The target is the ribonuclease P protein component from Caulobacteraceae.

Target sequence: MTRIERLTSRPQFLAAAKGMSEARGGVVVQRRDRGDGDPLIGVGFTATRKVGGAVIRNRAKRRLREAARLLIPELGRPGSDYVLIARMGTVDRAWPRLLDDVKWALTRLATPRPPRPDAPVGPSASPAP

Starting minibinder, 86 residues: NNLGGKILKALAFLIYFKGKMYDVWYYDTEENYAIIIDIYIGDSKLPISASAPKDEGLQTVFSLIEEDFDVPKEVMEEIKKRILNN

A model of the two together, with the target as the first chain:
Amino acid sequence: MTRIERLTSRPQFLAAAKGMSEARGGVVVQRRDRGDGDPLIGVGFTATRKVGGAVIRNRAKRRLREAARLLIPELGRPGSDYVLIARMGTVDRAWPRLLDDVKWALTRLATPRPPRPDAPVGPSASPAP
Amino acid sequence: NNLGGKILKALAFLIYFKGKMYDVWYYDTEENYAIIIDIYIGDSKLPISASAPKDEGLQTVFSLIEEDFDVPKEVMEEIKKRILNN
Repeated sequence: MTRIERLTSRPQFLAAAKGMSEARGGVVVQRRDRGDGDPLIGVGFTATRKVGGAVIRNRAKRRLREAARLLIPELGRPGSDYVLIARMGTVDRAWPRLLDDVKWALTRLATPRPPRPDAPVGPSASPAP
Repeated sequence: NNLGGKILKALAFLIYFKGKMYDVWYYDTEENYAIIIDIYIGDSKLPISASAPKDEGLQTVFSLIEEDFDVPKEVMEEIKKRILNN
């Protein structure tokens, strides 16, 4: 089983902020590939100041910790650090929706990006004459 | 495949503002799972990304970008204009 450990230092959080970012509903998730050969997954939790006072921020972070506990073992990429950031709406978001937000963000961050859209997708897939 | 099904609308456009390029990619999908905006800033290979389920609407996605990322107000106004006028 891949080891999952908490991020505890400001440099770890700052490095993750330079990685990929996905904002969805009640969460922002950042992912950074450490490139250090260690398969360990790092997970950190924080809240923006806009979320509220310490009680509200801690409740929001607790909800994100539980979502990460359920989802990171399956969806986390070995060798990555993740930071889950609480938003103003995190504390009041319905639990199934908050889970879906985190699942979506983890899935997007683990998947190659699709190509740039150049035009609306259409049904025109004509065979060559 | 994380786009949430059949794409109903997709746009990409460039915005130049104060010497930076913002390459904006927008998707609206048929299924209830995604309205998506990705923004590549400058020559970065890594976008900032915001998305919402269809039932939470495009304004939720705009609010996510405005609240959680450092996109200039003028760029955000142009993003809204380009998406809403298409």

All structures and effects on binding described here are computed, and none has been tested by experiment.

The first step, D55Y+E56W, replaces two acidic loop residues of the binder. Asp55 forms a salt bridge with target Arg97, and Glu56 with both Arg93 and Arg97. The variant's predicted engagement with the target fades sharply, and no reliable bound arrangement emerges. Aromatic rings probably cannot make up for the lost charge pairing, so the starting design remains the reference, the best so far and the basis for further substitutions.

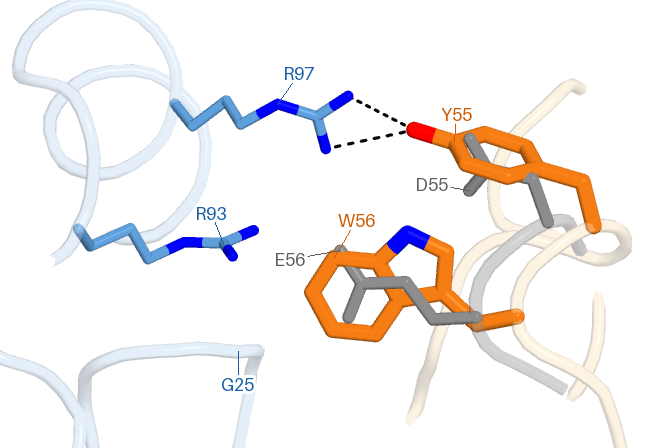
D55Y+E56W near target Arg93 and Arg97, with old side chains gray, new ones orange and target residues blue. Each close-up shows one of several predicted models, with close polar atoms joined by dashes; the discussion ignores those that don't recur across predictions.

In D23E+Y33N, binder Asp23 starts out paired with target Arg116, while Tyr33 rests on target Asp100 and hydrogen-bonds through its backbone to Arg24. The pair is expected to weaken the complex. Glu23 keeps the salt bridge, but Asn33 only grazes Arg24, and the binder shifts, shedding contacts along target Pro114 to Pro117. Either substitution could be responsible.

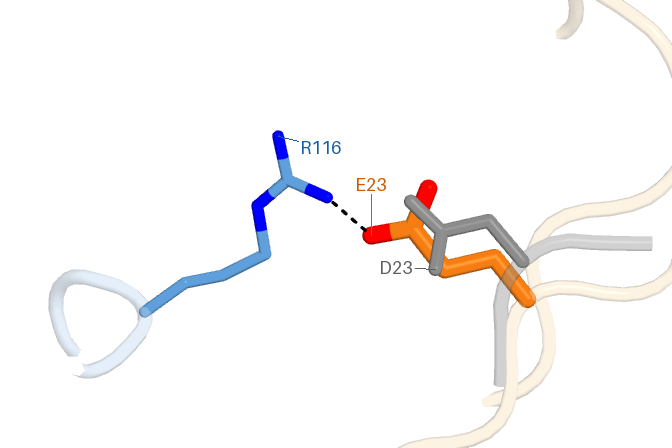
D23E beside target Arg116.

L14Y+W25E alters neighboring binder strands, where Leu14 brushes target Arg116 and Trp25 lies across Pro115, Arg116 and Pro117. The prediction is reduced affinity. Tyr14 reaches target Pro120 in a shifted pose, Glu25 finds no steady partner, and binder Tyr27 loses its hold on Pro115 and Pro117. Removing a broad ring from this proline-rich stretch plausibly costs packing.

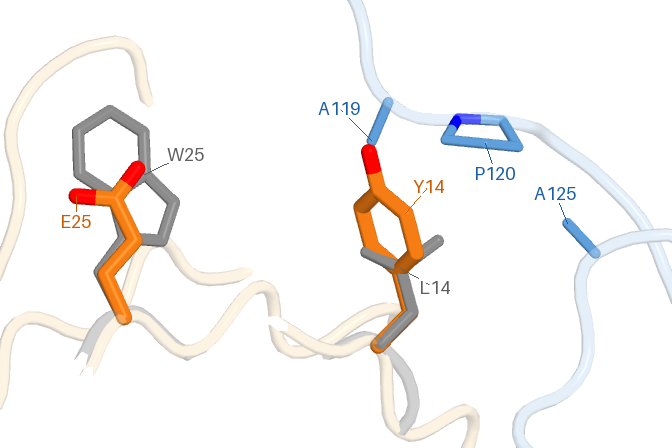
L14Y+W25E near target Ala119 and Pro120, with the old binder superimposed on the new pose.

Next comes F13L+S51V. Binder Phe13 hardly reaches target Arg116, whereas Ser51, in the fourth strand, hydrogen-bonds to target Glu22, Arg24 and Trp104 and pairs with the Ala23 backbone. Modeled engagement intensifies greatly, and this becomes the reference. Val51 keeps the backbone pairing and leans on Glu22, Leu13 has no lasting contact, and binder Tyr27 and Ile36 now meet target Pro114. Better seating of the sheet may explain the gain, but neither substitution can be credited alone.

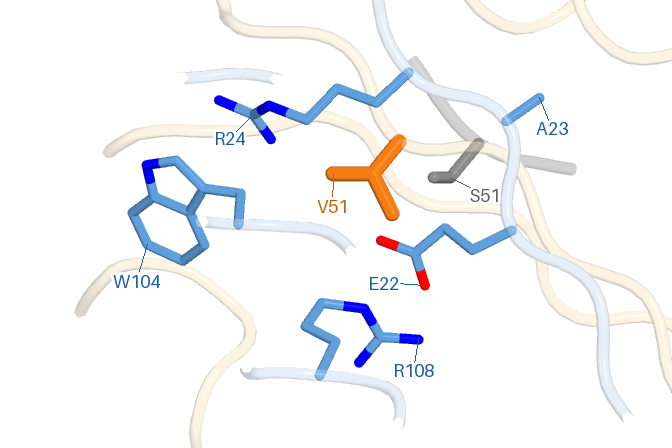
S51V among target Glu22, Ala23, Arg24 and Trp104.

Y26I+E78D changes binder Tyr26, which skims target Pro117, and Glu78, a second-helix residue with no stable target contact. A weaker complex is expected. Neither new residue engages the target, and binder Asn32 loses a hydrogen bond to target Arg24. The local contacts do not explain the decline.

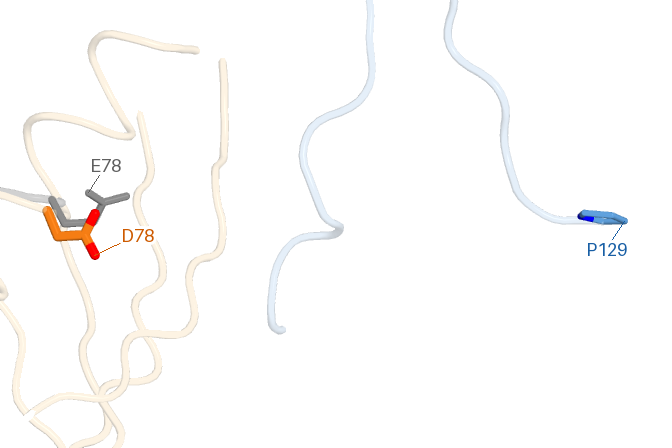
E78D with target Pro129.

In W25R+D68S, binder Trp25 covers target Arg116 and Pro117, while Asp68, on the first helix, touches target Val28 and pairs with Arg87. The combination is predicted to enhance affinity and is carried forward. Arg25 preserves the packing and hydrogen-bonds to the target Pro114 backbone, despite the like charge of nearby Arg113, and Ser68 hydrogen-bonds to Arg87. Arginine's long, flat-ended side chain may cover this surface as glutamate could not, though its share of the gain is unknown.

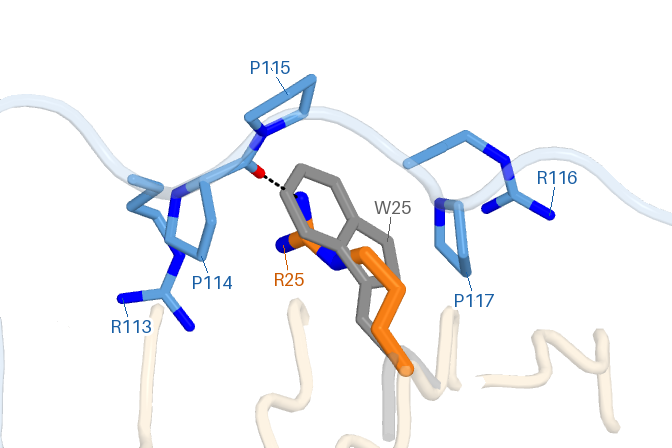
W25R along target Arg113 to Pro117.

L3V+E56I involves two binder loops, with Leu3 against target Pro114 and Glu56 bridging target Arg93 and Arg97. Predicted engagement falls steeply, leaving no dependable pose to inspect. As in the first step, the Glu56 charge is gone, which makes it a suspect, although the shorter Val3 may contribute.

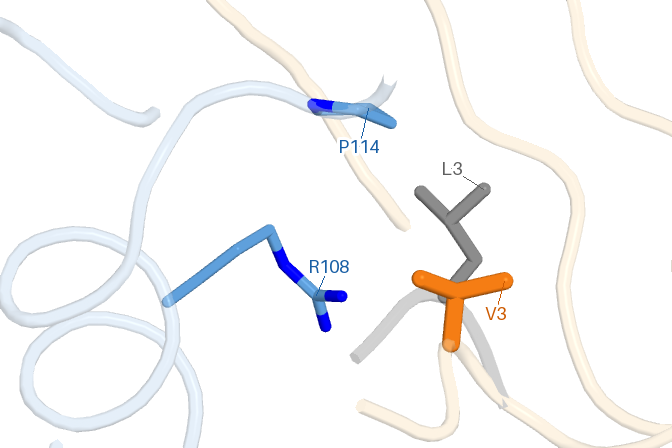
L3V near target Arg108 and Pro114, with the variant superimposed on the earlier pose.

L13F+S49A restores phenylalanine in place of the noncontacting Leu13 and trims binder Ser49, which hydrogen-bonds to target Ser21 and Glu22 alongside its backbone pairing. This is expected to weaken the complex greatly. Ala49 still pairs with the target backbone but lacks the hydroxyl's bonds, and Phe13 merely brushes target Arg116. The hydroxyl may matter, yet Phe13 was also removed in the earlier large gain, so the cause is unresolved.

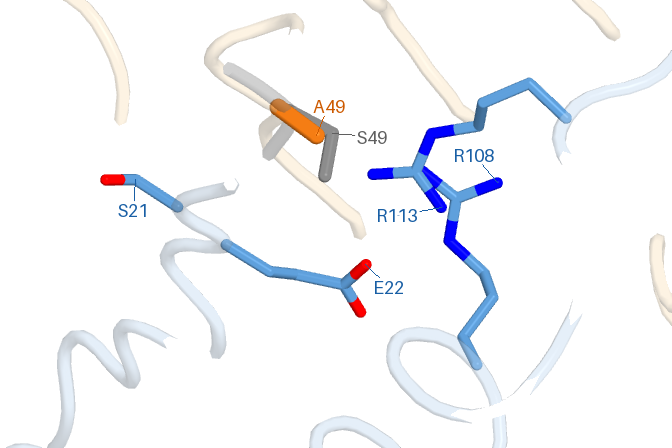
S49A beside target Ser21 and Glu22.

With I36R+E67D, the residues replaced are binder Ile36, which contacts target Pro114 from the third strand, and Glu67, salt-bridged to target Arg87. Computed affinity is much reduced. Asp67 retains the bridge, but Arg36 lies against target Arg108 and the binder moves. Repulsion between the two arginines is a likely contributor.

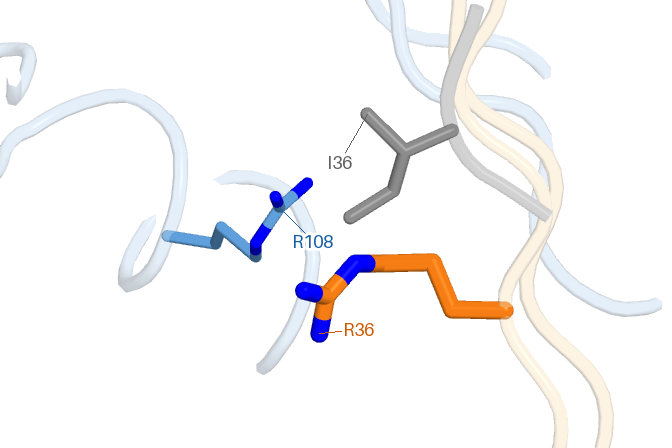
I36R and target Arg108, with the old binder superimposed on the new pose.

L14I+L64K changes binder Leu14, at the fringe of target Arg116, and Leu64, which nestles against target Ala23, Arg24 and Arg87 from the first helix. Modeled engagement fades markedly, and the binder cannot be placed with confidence. Lysine would bring a positive charge between two arginines where leucine supplies nonpolar packing, making it the likelier cause.

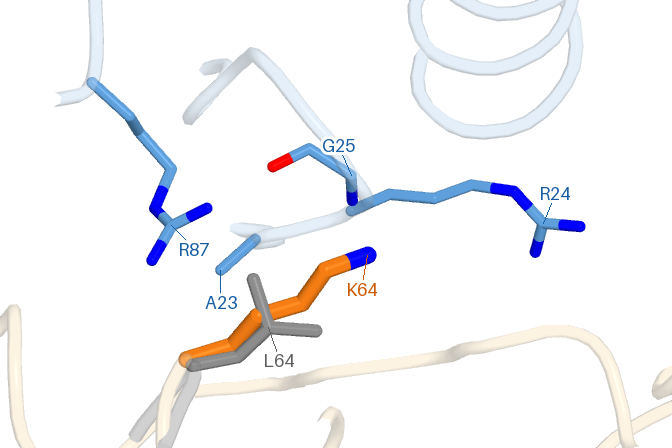
L64K among target Ala23, Arg24 and Arg87, with the variant superimposed on the earlier pose.

In D23H+P53A, binder Asp23 holds its salt bridge to target Arg116, and Pro53 lightly touches target Arg24 and Arg97. A much weaker complex is expected. His23 lies on Arg116 and bonds to the target Pro117 backbone, Ala53 makes no steady contact, and the pose shifts. The new contacts apparently do not offset losing the charge pair, proline's rigidity, or both.

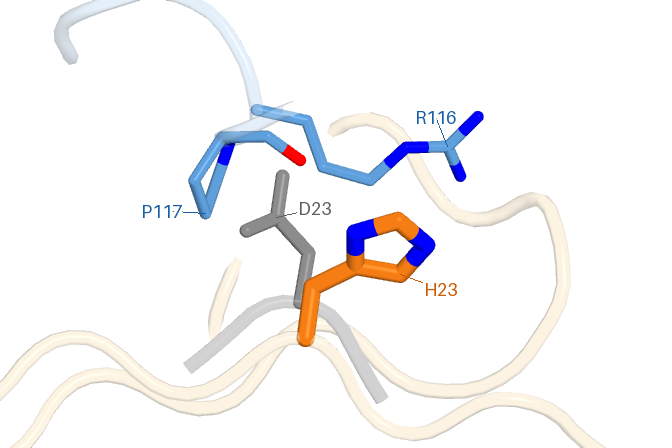
D23H beside target Arg116 and Pro117.

M21Y+P47Y replaces binder Met21, which has no regular partner, and Pro47, which contacts target Met20 and Arg113 and pairs with the Ser21 backbone. Predicted affinity is about the same, so the reference stays. Tyr21 remains unengaged, while Tyr47 keeps the Met20 and Ser21 contacts and hydrogen-bonds to target Arg108. The pose shifts, with gains and losses that seem to cancel.

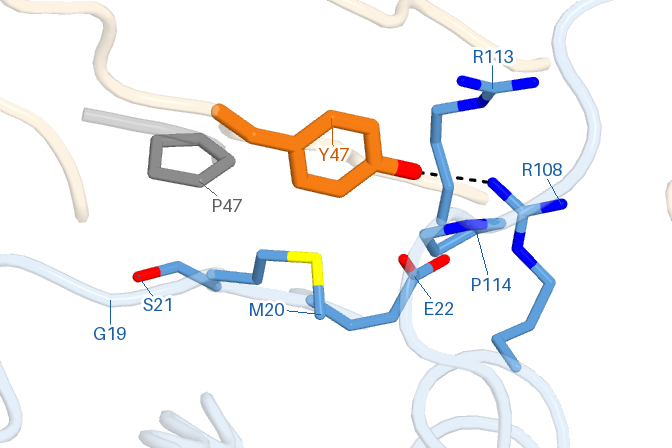
P47Y near target Met20, Ser21, Arg108 and Pro114.

I36E+V51S changes binder Ile36, still on target Pro114, and Val51, paired with the target Ala23 backbone. Predicted engagement intensifies, making this the new reference. Glu36 forms salt bridges with target Arg108 and Arg113, and Ser51 recovers hydrogen bonds to target Glu22 and Arg24. An acid appears to suit this basic patch, consistent with the earlier Arg36 result, though the two effects are not separated. Valine at 51 is evidently not required.

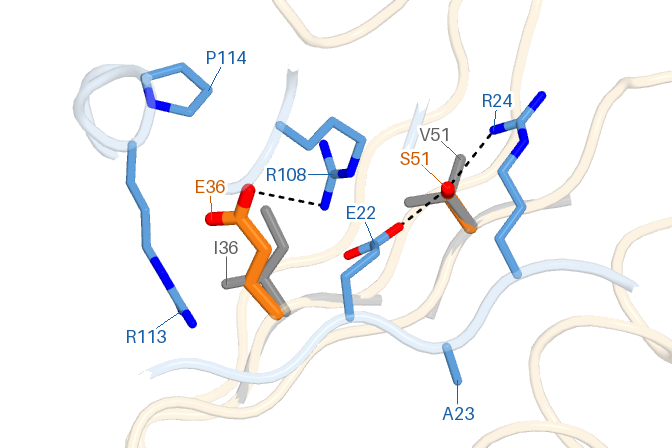
I36E+V51S with target Glu22, Arg24, Arg108 and Arg113.

In A52Y+F69Q, binder Ala52 just reaches target Arg24, while Phe69 sits on target Ser21, Ala23 and Val28. The pair is expected to weaken the complex severely. Tyr52 contacts target Gly25 and bonds to its backbone, but Gln69 disengages and the binder shifts. Lost aromatic packing is a plausible cause, as is the added bulk at 52.

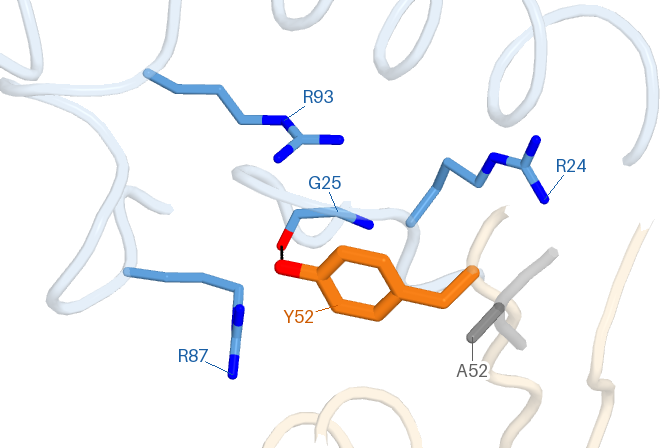
A52Y near target Arg24 and Gly25.

N2Q+A52V revisits Ala52 and lengthens binder Asn2, which rests on target Arg108 and hydrogen-bonds to Thr111. Modeled affinity is reduced. Gln2 keeps the Thr111 bond without the Arg108 packing, Val52 adds only glancing contact, and binder Ser49 loses a hydrogen bond to the target Ser21 backbone. These small losses may add up.

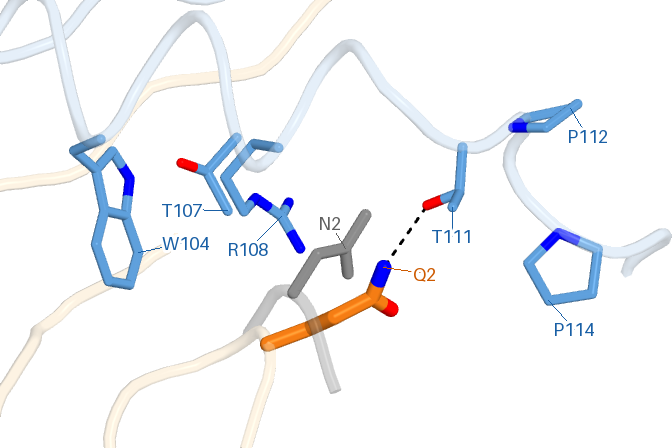
N2Q beside target Arg108 and Thr111.

E36R+P53L replaces binder Glu36, the partner of target Arg108 and Arg113, and Pro53, at the edge of target Arg24 and Arg97. Computed engagement drops sharply. In a shifted pose, Leu53 meets Arg97, and Arg36 pairs with target Glu22 but remains close to Arg108. Both variants carrying Arg36 fare badly, which again suggests charge repulsion.

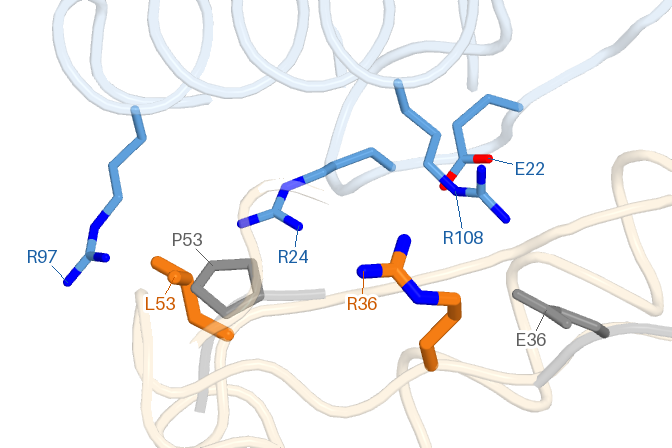
E36R+P53L with target Glu22, Arg97 and Arg108, the old binder superimposed on the new pose.

In D38T+P47E, binder Asp38 is salt-bridged to target Arg113, and Pro47 lies on target Met20 and pairs with Ser21. The complex is expected to be about as strong as before, and the reference is retained. Glu47 preserves proline's contacts, while Thr38 only skims target Arg116. Binder Glu36 also loses its bridge to Arg113, so pairing with that arginine may be dispensable here.

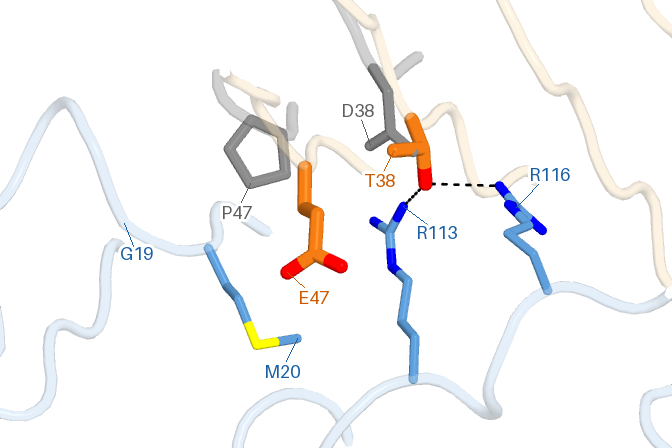
D38T+P47E near target Met20, Arg113 and Arg116.

D23Y+I37R changes binder Asp23, paired with target Arg116, and Ile37, in faint contact with target Arg113. Predicted affinity is greatly reduced. Tyr23 reaches target Pro120 as the binder moves, and Arg37 finds no stable partner. As with histidine at 23, the lost salt bridge may be to blame, though Arg37 could also disturb the binder's sheet.

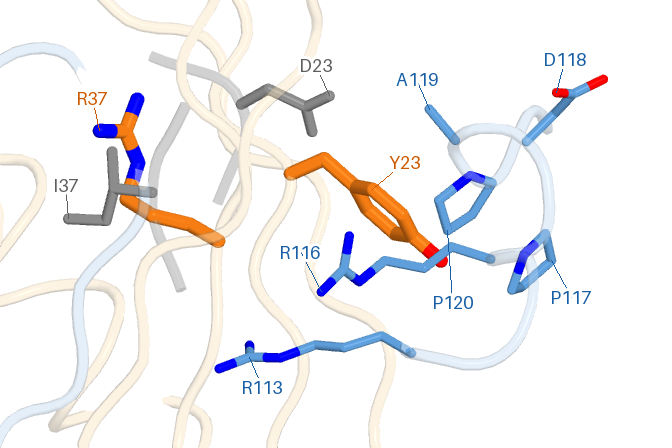
D23Y+I37R with target Arg113, Arg116 and Pro120.

The best design overall carries F13L+W25R+I36E+D68S, with position 51 back to serine. It is predicted to bind far better than the starting design, and its interface is modeled with confidence.

Final sequence: NNLGGKILKALALLIYFKGKMYDVRYYDTEENYAIEIDIYIGDSKLPISASAPKDEGLQTVFSLIEESFDVPKEVMEEIKKRILNN

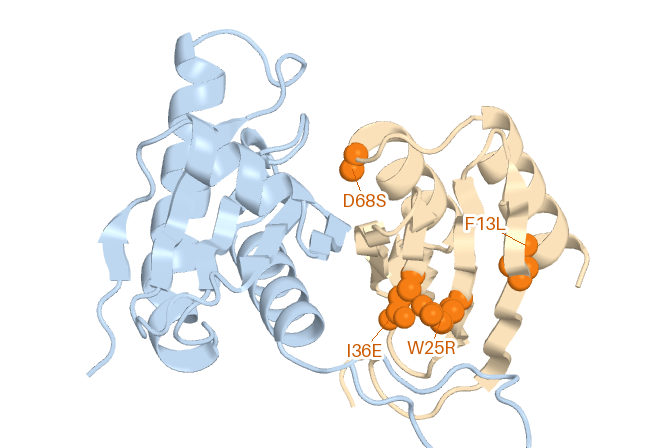
The final complex, with the target pale blue, the binder pale orange and side chains that differ from the start as orange spheres.

The predictions favor a binder whose fourth strand pairs with the backbone of target Ser21 and Ala23 through positions 47, 49 and 51. Position 47 accepts varied side chains, 49 seems best left as serine, and 51 takes serine or valine. Beside this strand, they favor nonpolar packing from binder Leu64 and Phe69, and at 25 a large side chain such as arginine that can lie along the target's proline-rich loop.

The surrounding target surface is rich in arginine, and the favored design answers it with acids: binder Asp23 for target Arg116, Glu36 for Arg108, Asp55 and Glu56 for the Arg93 and Arg97 patch, and Glu67 for Arg87. The acids at binder positions 38 and 68 appear replaceable. The predictions argue against positive charge at 36 or 64, removing the acids at 23 or 56, enlarging Ala52, or making position 69 polar. Because every step changes two residues, each of these preferences remains an inference.